The target was a ketosteroid isomerase-like protein from Pseudoteredinibacter, possibly a single domain of it.

Target sequence: MTDVLIQTRLQLLKDFAQAWNDHDIDALMACMAEGCRFDSSAGADVFGKRAEGVEAVKASYEAIFTVFPDAKWNEDSHFVAGDRGVSEWRFTGTKADGSSVNLMGCDLFVFEGDKILVKDSYRKNPA

Starting antibody Fv: VH: EVQLQQSGAELVKAGASVKLSCPASGLTSTVYEDHWVKQRPEQGLEWIGRIYNINRKTKFDPKFQGKATITADTSSNTAYLQLSSLTSEDTAVYYCARFVPGLKFYWGQGTTLTVSS VL: DIQMTQSSSSFSVSLGDRVTITCKATEDLSELVAWYQQKPGSAPRLLISGASILQTGVPSRFSGSGSGKDYTLSITSLQTEDVATYYCQQIFNGSGTFGGGTKLEIK

Modelled complex:
Amino acid sequence: MTDVLIQTRLQLLKDFAQAWNDHDIDALMACMAEGCRFDSSAGADVFGKRAEGVEAVKASYEAIFTVFPDAKWNEDSHFVAGDRGVSEWRFTGTKADGSSVNLMGCDLFVFEGDKILVKDSYRKNPA
Amino acid sequence: EVQLQQSGAELVKAGASVKLSCPASGLTSTVYEDHWVKQRPEQGLEWIGRIYNINRKTKFDPKFQGKATITADTSSNTAYLQLSSLTSEDTAVYYCARFVPGLKFYWGQGTTLTVSS
Amino acid sequence: DIQMTQSSSSFSVSLGDRVTITCKATEDLSELVAWYQQKPGSAPRLLISGASILQTGVPSRFSGSGSGKDYTLSITSLQTEDVATYYCQQIFNGSGTFGGGTKLEIK
Repeated sequence: MTDVLIQTRLQLLKDFAQAWNDHDIDALMACMAEGCRFDSSAGADVFGKRAEGVEAVKASYEAIFTVFPDAKWNEDSHFVAGDRGVSEWRFTGTKADGSSVNLMGCDLFVFEGDKILVKDSYRKNPA
Repeated sequence: EVQLQQSGAELVKAGASVKLSCPASGLTSTVYEDHWVKQRPEQGLEWIGRIYNINRKTKFDPKFQGKATITADTSSNTAYLQLSSLTSEDTAVYYCARFVPGLKFYWGQGTTLTVSS
Repeated sequence: DIQMTQSSSSFSVSLGDRVTITCKATEDLSELVAWYQQKPGSAPRLLISGASILQTGVPSRFSGSGSGKDYTLSITSLQTEDVATYYCQQIFNGSGTFGGGTKLEIK
């Protein structure tokens, strides 16, 4: 059922955003497909920094909580179009120098069934 | 600035359990992790585990699964490490360390645990 | 399961030396590495966090560098008070695994 799958995927993105805001690594990884990939918003490569597979993706998610133990993804909104999805949010947290981060950003998703196969993250770059 | 004032030295019989405390004072962040670290005499530092105050989730080094329990009481701003089924291998200094935003750790002075037969 | 290896368990050093202590991880740590100094009978003292961020009150002769799996702590003019054991720690995957330590000894 295409409509059922679309609604399932929309609920998946809402649950995923909630898991991020709860800092709940188990709930986050329950949303990820086997063979998943995460491209972080910062890194040396054109795609940022790439983590491939459940173990590497889990470690990369945990590293975000290490860098920003107070991280929040505020005012999140989501949409799904077929096998693709988007989450928009306002990211807040404390940098290592004690200053605040407050930036709009988004994730581009590829789904596999009722799971996230790819999470590709972007953040606004302050001038 | 966070200060961690760990509980005093413990002498406990093998086979028993012990609960070490790490009360914190000072005002920095409402979000933090409390970590526990073991150091046997003349040995290196061994990470035991931590508790995340925002969701109370714990993570442990595999070597301490089933041996160690980490809890916290947010009303008293205190973390606890419980060790079960004590043996001579558990004789060590136990440190608590609070991780806060900014990639900073604040360390307690350590609690010496001696396990007697 | 990330393992941290420090290349030497001890160095014999002289005052004024440049000392470099290395730490190798089994995984890319994305610079989430801390360095500690520990003297006998005392708790570890955080020197460096985030691979290169010097902590308040730590002398500028200490520095950290590295990326990926390879990280270094440098002391550029060893002082008497720098004789201690030094540990690296990974803080990447929500844990805090330590290296085995490197003890500095005079002469």

The site comprised a helical stretch of the target from A59 to V67, the following loop through D70, and patches around H23, K49 and T94. Numbering is sequential along each chain, and binder residues are labelled heavy or light. All structures and outcomes came from prediction, with no assay behind them. Each mutant was compared with the template, the best design up to that point.

The first mutant combined V to M at heavy position 100 with G to E at light position 94. The valine had grazed target P69, and the glycine E62 and T66. Once these were introduced, the predicted interaction weakened sharply. No reliable pose emerged. A glutamate near E62 might have been repelled, though the methionine could also have been responsible.

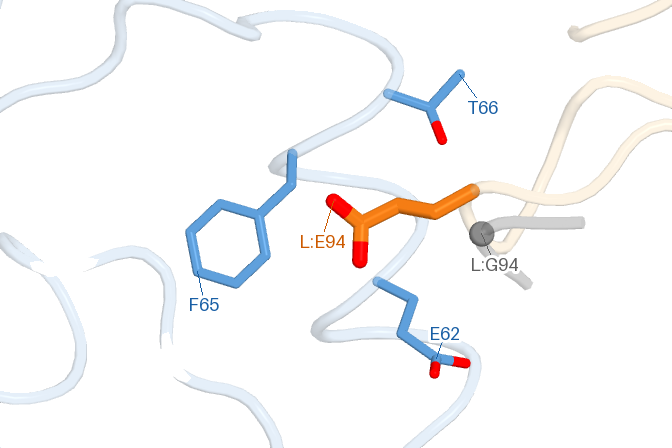
G to E at light 94 beside target E62, F65 and T66, with the old side chain gray, the new one orange and target residues blue. Only one of the repeated predictions is pictured each time, with dashes for its possible hydrogen bonds; the text goes by what most predictions agree on, which may be fewer bonds.

Next came S to F at heavy position 29 and N to S at heavy position 53, in CDR-H1 and CDR-H2. Neither old residue had consistently touched the target. My read was a large predicted gain in affinity, and this mutant became the template. The new residues made no stable contact either, and heavy Y52 lost its hold on target H23 and P69, so the contacts did not explain the gain.

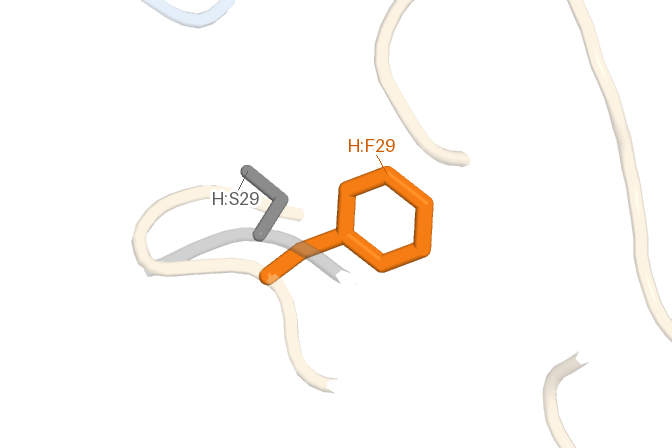
S to F at heavy 29, with no target residue close enough to draw.

In CDR-H2, N to D at heavy position 55 accompanied K to R at heavy position 57. The asparagine had hydrogen-bonded to the backbone of target D22 and H23, while the lysine formed salt bridges with D24 and D26. Predicted binding went far down. The model found no dependable pose. Aspartate lacks asparagine's amide donor and brings negative charge to an acidic patch, making it the likelier culprit.

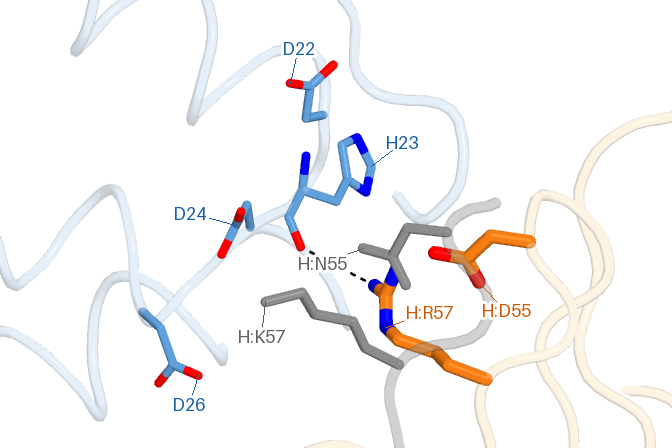
N to D at heavy 55 and K to R at heavy 57, with target D22, H23, D24 and D26.

K to N at heavy position 59 was paired with D to Q at light position 28. The old residues had formed salt bridges with target E62 and K49, respectively. Of the two designs, the template was predicted to bind far better. The mutant could not be placed confidently, perhaps because neutral amides gave up the charge pairing.

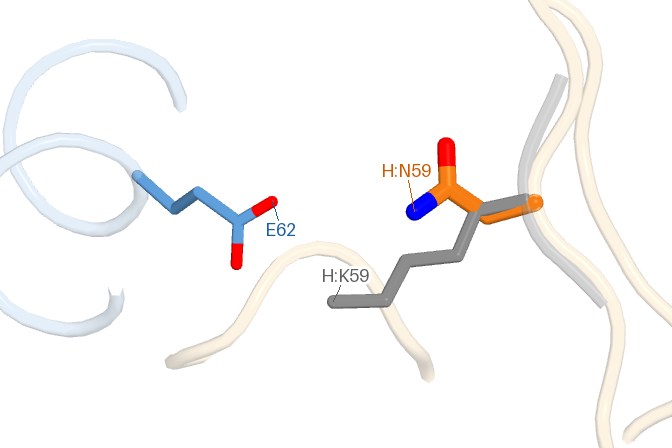
K to N at heavy 59, with target E62.

Another mutant carried R to G at heavy position 56 and K to H at heavy position 57. The arginine had no lasting contact, while the lysine lay against target D24 and paired with D24 and D26. The computed effect was favorable, and both substitutions entered the template. Heavy H57 still rested on D24 without the salt bridges, which were apparently dispensable. Heavy G56 stayed clear of the target but may have eased the loop's turn.

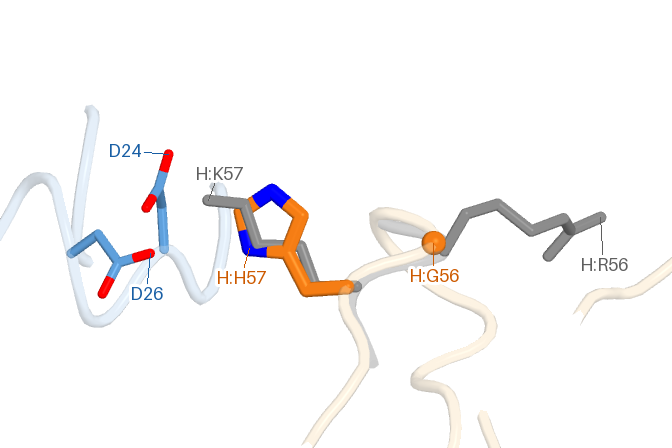
R to G at heavy 56 and K to H at heavy 57, with target D24 and D26.

G to S at heavy position 102 came with G to F at light position 94. The heavy glycine had brushed target K95 and A96, the light one E62 and T66. With these in place, the modelled interaction weakened greatly. No convincing pose remained. Either site may have needed glycine's small size or backbone freedom.

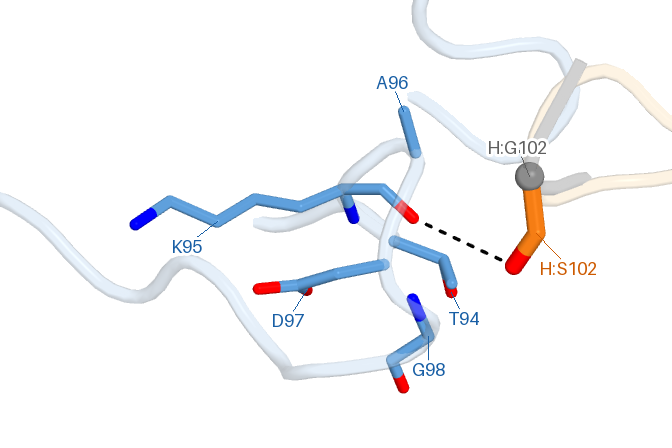
G to S at heavy 102, beside target T94 through G98.

In CDR-L3, I to Y at light position 91 joined F to G at light position 92. The isoleucine had packed against target T66 and the phenylalanine against A59 and A63, with their backbones hydrogen-bonding to T66 and A63. I read the prediction as a large loss in affinity. The pose was uncertain. Adding bulk at one position while removing its neighbor's ring plausibly spoiled the fit against the helix.

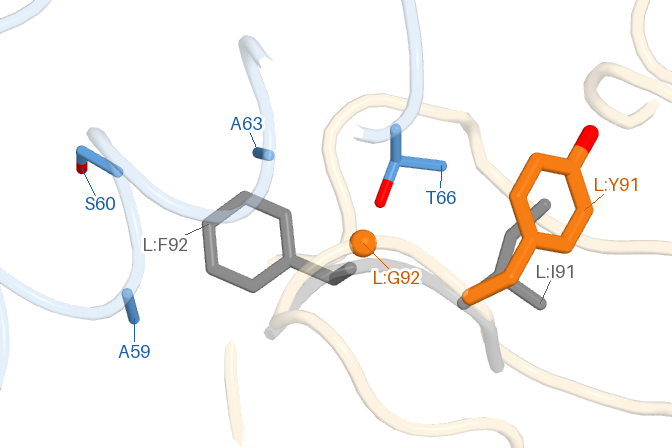
I to Y at light 91 and F to G at light 92, overlaid on the template's pose, with target A59, S60, A63 and T66.

E to F at heavy position 33 was tested alone. This CDR-H1 glutamate had only skimmed target F65. Predicted binding went up greatly, and the mutant became the template. The new ring packed against F65 and P69, heavy R50 gained a salt bridge to E62, and heavy Y52 recovered its contact with H23. A nonpolar ring probably suited this hydrophobic patch better than a carboxylate, which is costly to strip of water.

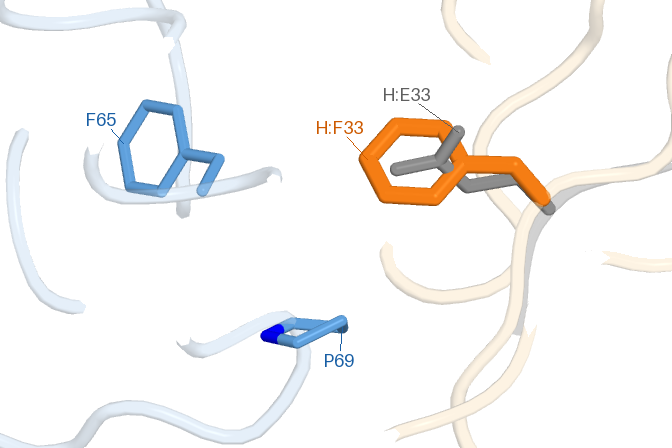
E to F at heavy 33, with target F65 and P69.

Y to D at heavy position 52 replaced a ring that lay against target H23 and F65 and hydrogen-bonded to H23 and the P69 backbone. Between template and mutant, the better predicted binder was the template. Heavy F99 picked up P69, but the aspartate hardly reached H23, and was presumably too short to do the tyrosine's work.

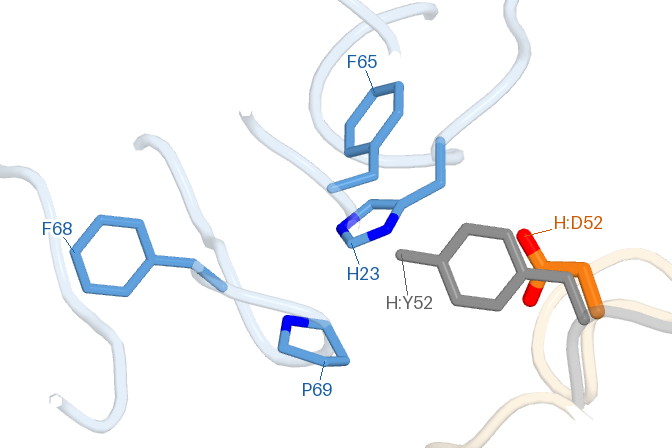
Y to D at heavy 52, with target H23, F65, F68 and P69.

S to G at light position 30 changed a CDR-L1 serine that hydrogen-bonded to target K49. The computed effect was negligible, and the template was kept. Glycine merely brushed K49, suggesting that the hydrogen bond had contributed little.

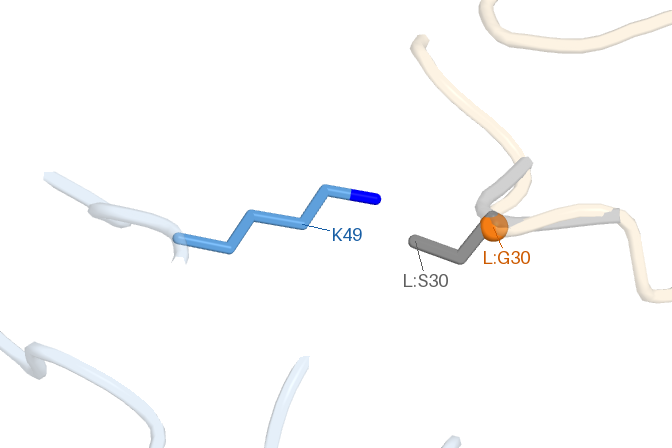
S to G at light 30, with target K49.

I to R at heavy position 54 altered a residue resting on target H23. Once it was introduced, the predicted interaction weakened. Arginine kept that contact and hydrogen-bonded to the backbone of N21 and P69, but heavy Y52 lost F65, and heavy L103 and light L32 lost T66. The new bonds apparently did not repay the lost packing.

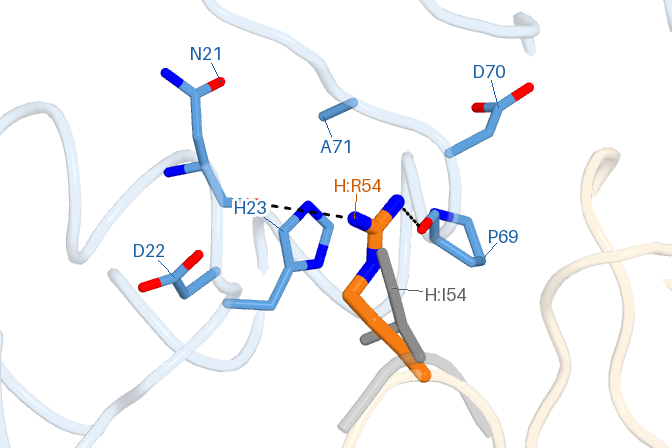
I to R at heavy 54, with target N21 through H23 and P69 through A71.

G to R at light position 94 was tried alone, where glycine grazed target E62 and T66. My read was a steep loss in predicted affinity. Arginine paired with E62 and packed on F65, while heavy R50 lost E62 and heavy F33 and Y52 lost F65. It seemed to displace existing partners. Limited room here would also fit the glutamate and phenylalanine mutants.

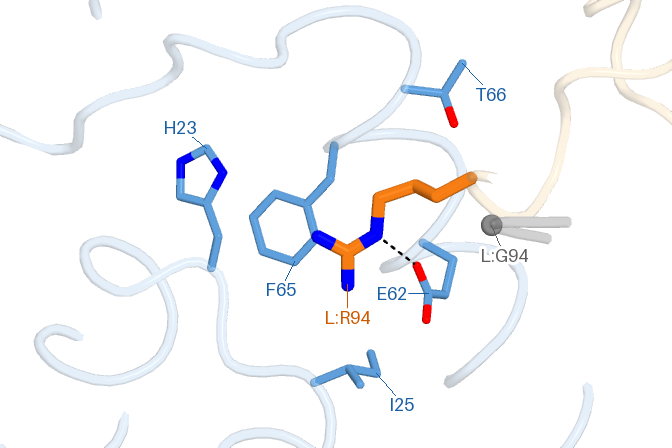
G to R at light 94, with target H23, I25, E62, F65 and T66.

F to L at heavy position 99 accompanied I to T at light position 53. The phenylalanine had packed against target T66, and the isoleucine had skimmed A96. Predicted binding stayed about level, so the template stood. Leucine hardly touched T66 and threonine had no stable contact, but heavy F33 reached T66, perhaps compensating. Heavy K59 also lost its salt bridge to E62 without evident cost.

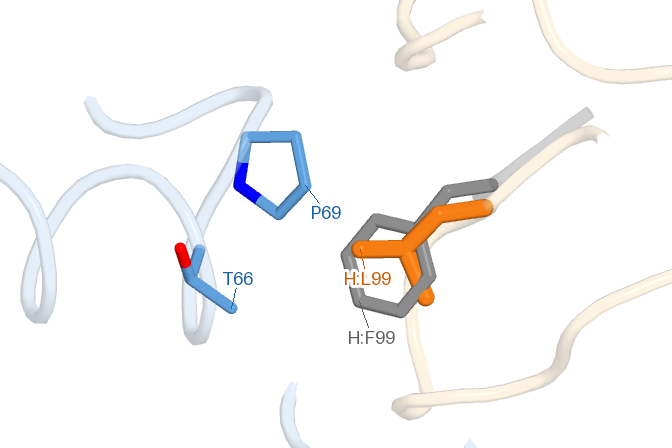
F to L at heavy 99, with target T66 and P69.

In CDR-H3, P to E at heavy position 101 came with G to E at heavy position 102. The proline had nestled against target P69, D70 and T94, and the glycine had brushed T94 through A96. Of the two designs, the template was the far stronger predicted binder. Heavy E102 reached A96 and G98, but heavy E101 sat near the like-charged D70, and heavy F33 and Y52 lost contacts with P69. Repulsion and an altered loop shape were plausible causes.

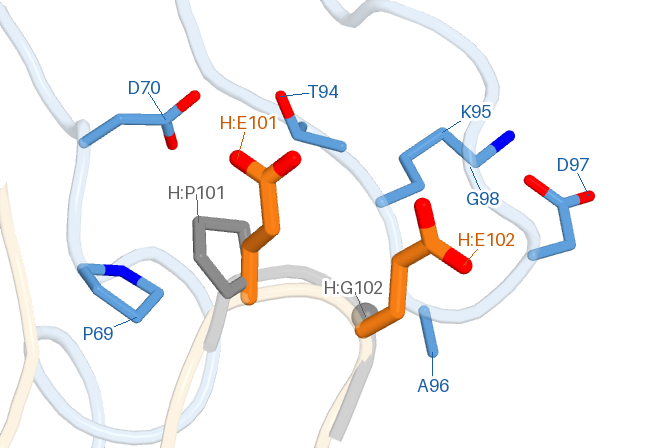
P to E at heavy 101 and G to E at heavy 102, with target P69, D70 and T94 through G98.

G to R at heavy position 102 was combined with I to L at light position 91. The glycine had lain lightly along target T94 through A96, and the isoleucine had gripped T66. The computed effect was strongly unfavorable. No trustworthy pose was found. Every replacement of heavy G102 had fared badly, hinting at a need for glycine, though none was tested alone.

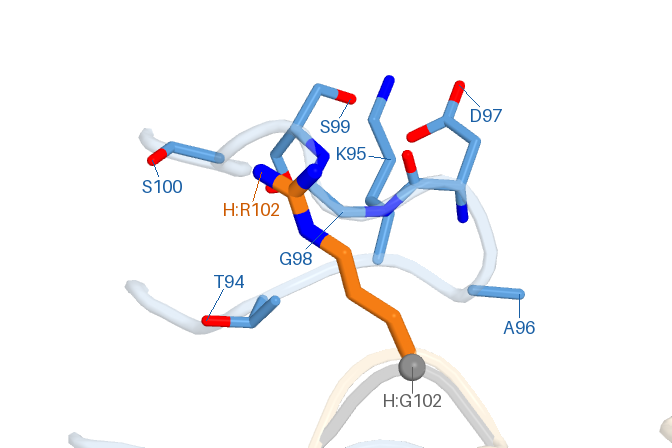
G to R at heavy 102, overlaid on the template's pose, with target T94 through S100.

V to N at heavy position 31 joined Y to F at heavy position 52. The valine had packed against target P69 and D70, while the tyrosine touched F65 and hydrogen-bonded to H23 and P69. With both introduced, the modelled interaction weakened. Asparagine gained a hydrogen bond to the P69 backbone, while phenylalanine packed on H23 and P69 without any. As with aspartate at heavy 52, losing the tyrosine's hydrogen bonds may have mattered.

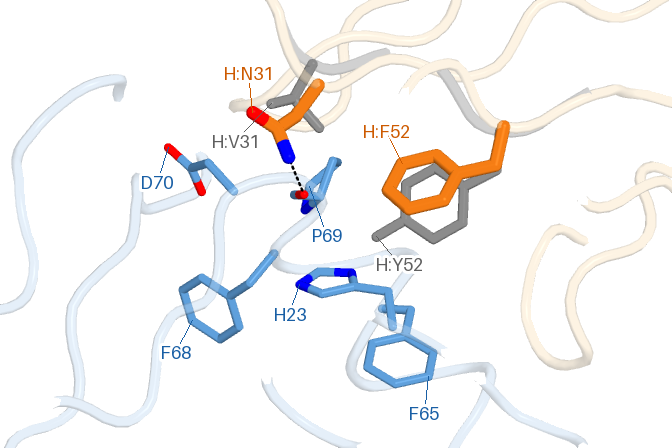
V to N at heavy 31 and Y to F at heavy 52, with target H23, F65 and F68 through D70.

L to F at light position 32 was paired with F to W at light position 92. The leucine had covered target A63, T66 and V67, and the phenylalanine A59 and A63. I read this as a large predicted loss in affinity. Tryptophan reached S60 but lacked the backbone hydrogen bond to A63, and both light F32 and heavy L103 missed T66. The larger rings probably kept the binder from seating closely.

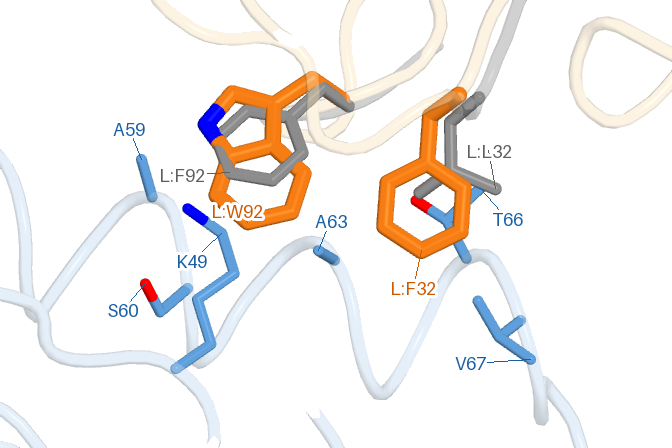
L to F at light 32 and F to W at light 92, with target K49, A59, S60, A63, T66 and V67.

The best design carried heavy F29, F33, S53, G56 and H57. It had a confidently modelled interface and was predicted to bind far better than the starting Fv.

Final sequence: VH: EVQLQQSGAELVKAGASVKLSCPASGLTFTVYFDHWVKQRPEQGLEWIGRIYSINGHTKFDPKFQGKATITADTSSNTAYLQLSSLTSEDTAVYYCARFVPGLKFYWGQGTTLTVSS VL: DIQMTQSSSSFSVSLGDRVTITCKATEDLSELVAWYQQKPGSAPRLLISGASILQTGVPSRFSGSGSGKDYTLSITSLQTEDVATYYCQQIFNGSGTFGGGTKLEIK

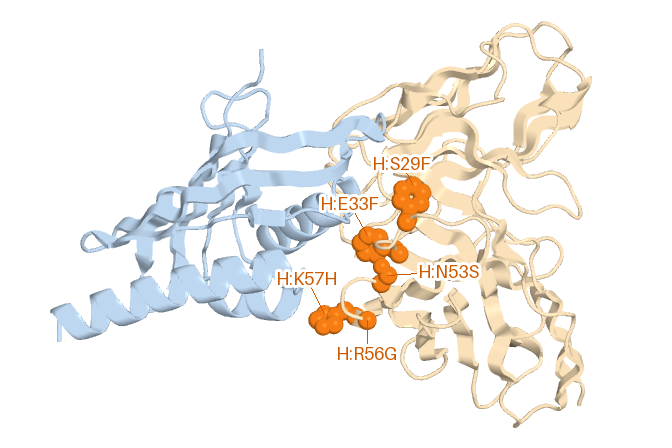
The final complex, with the target pale blue, the binder pale orange and side chains differing from the start as orange spheres.

The predictions favored close, mostly nonpolar packing from target A59 to P69. The clearest support was for phenylalanine at heavy 33 against F65 and P69, tyrosine at heavy 52 and isoleucine at heavy 54 beside H23, and glycine at light 94. Paired substitutions more tentatively supported keeping the hydrophobic light L32, I91 and F92 on the helix, heavy P101 and G102 near T94, and the amide of heavy N55. Heavy R50 and K59 complemented target E62, and light D28 complemented K49, whereas the light S30 hydrogen bond and the heavy 57 salt bridges appeared expendable. The predictions disfavored acidic side chains beside the target's acidic residues, extra bulk against the helix, and new polar contacts that came at the expense of existing packing.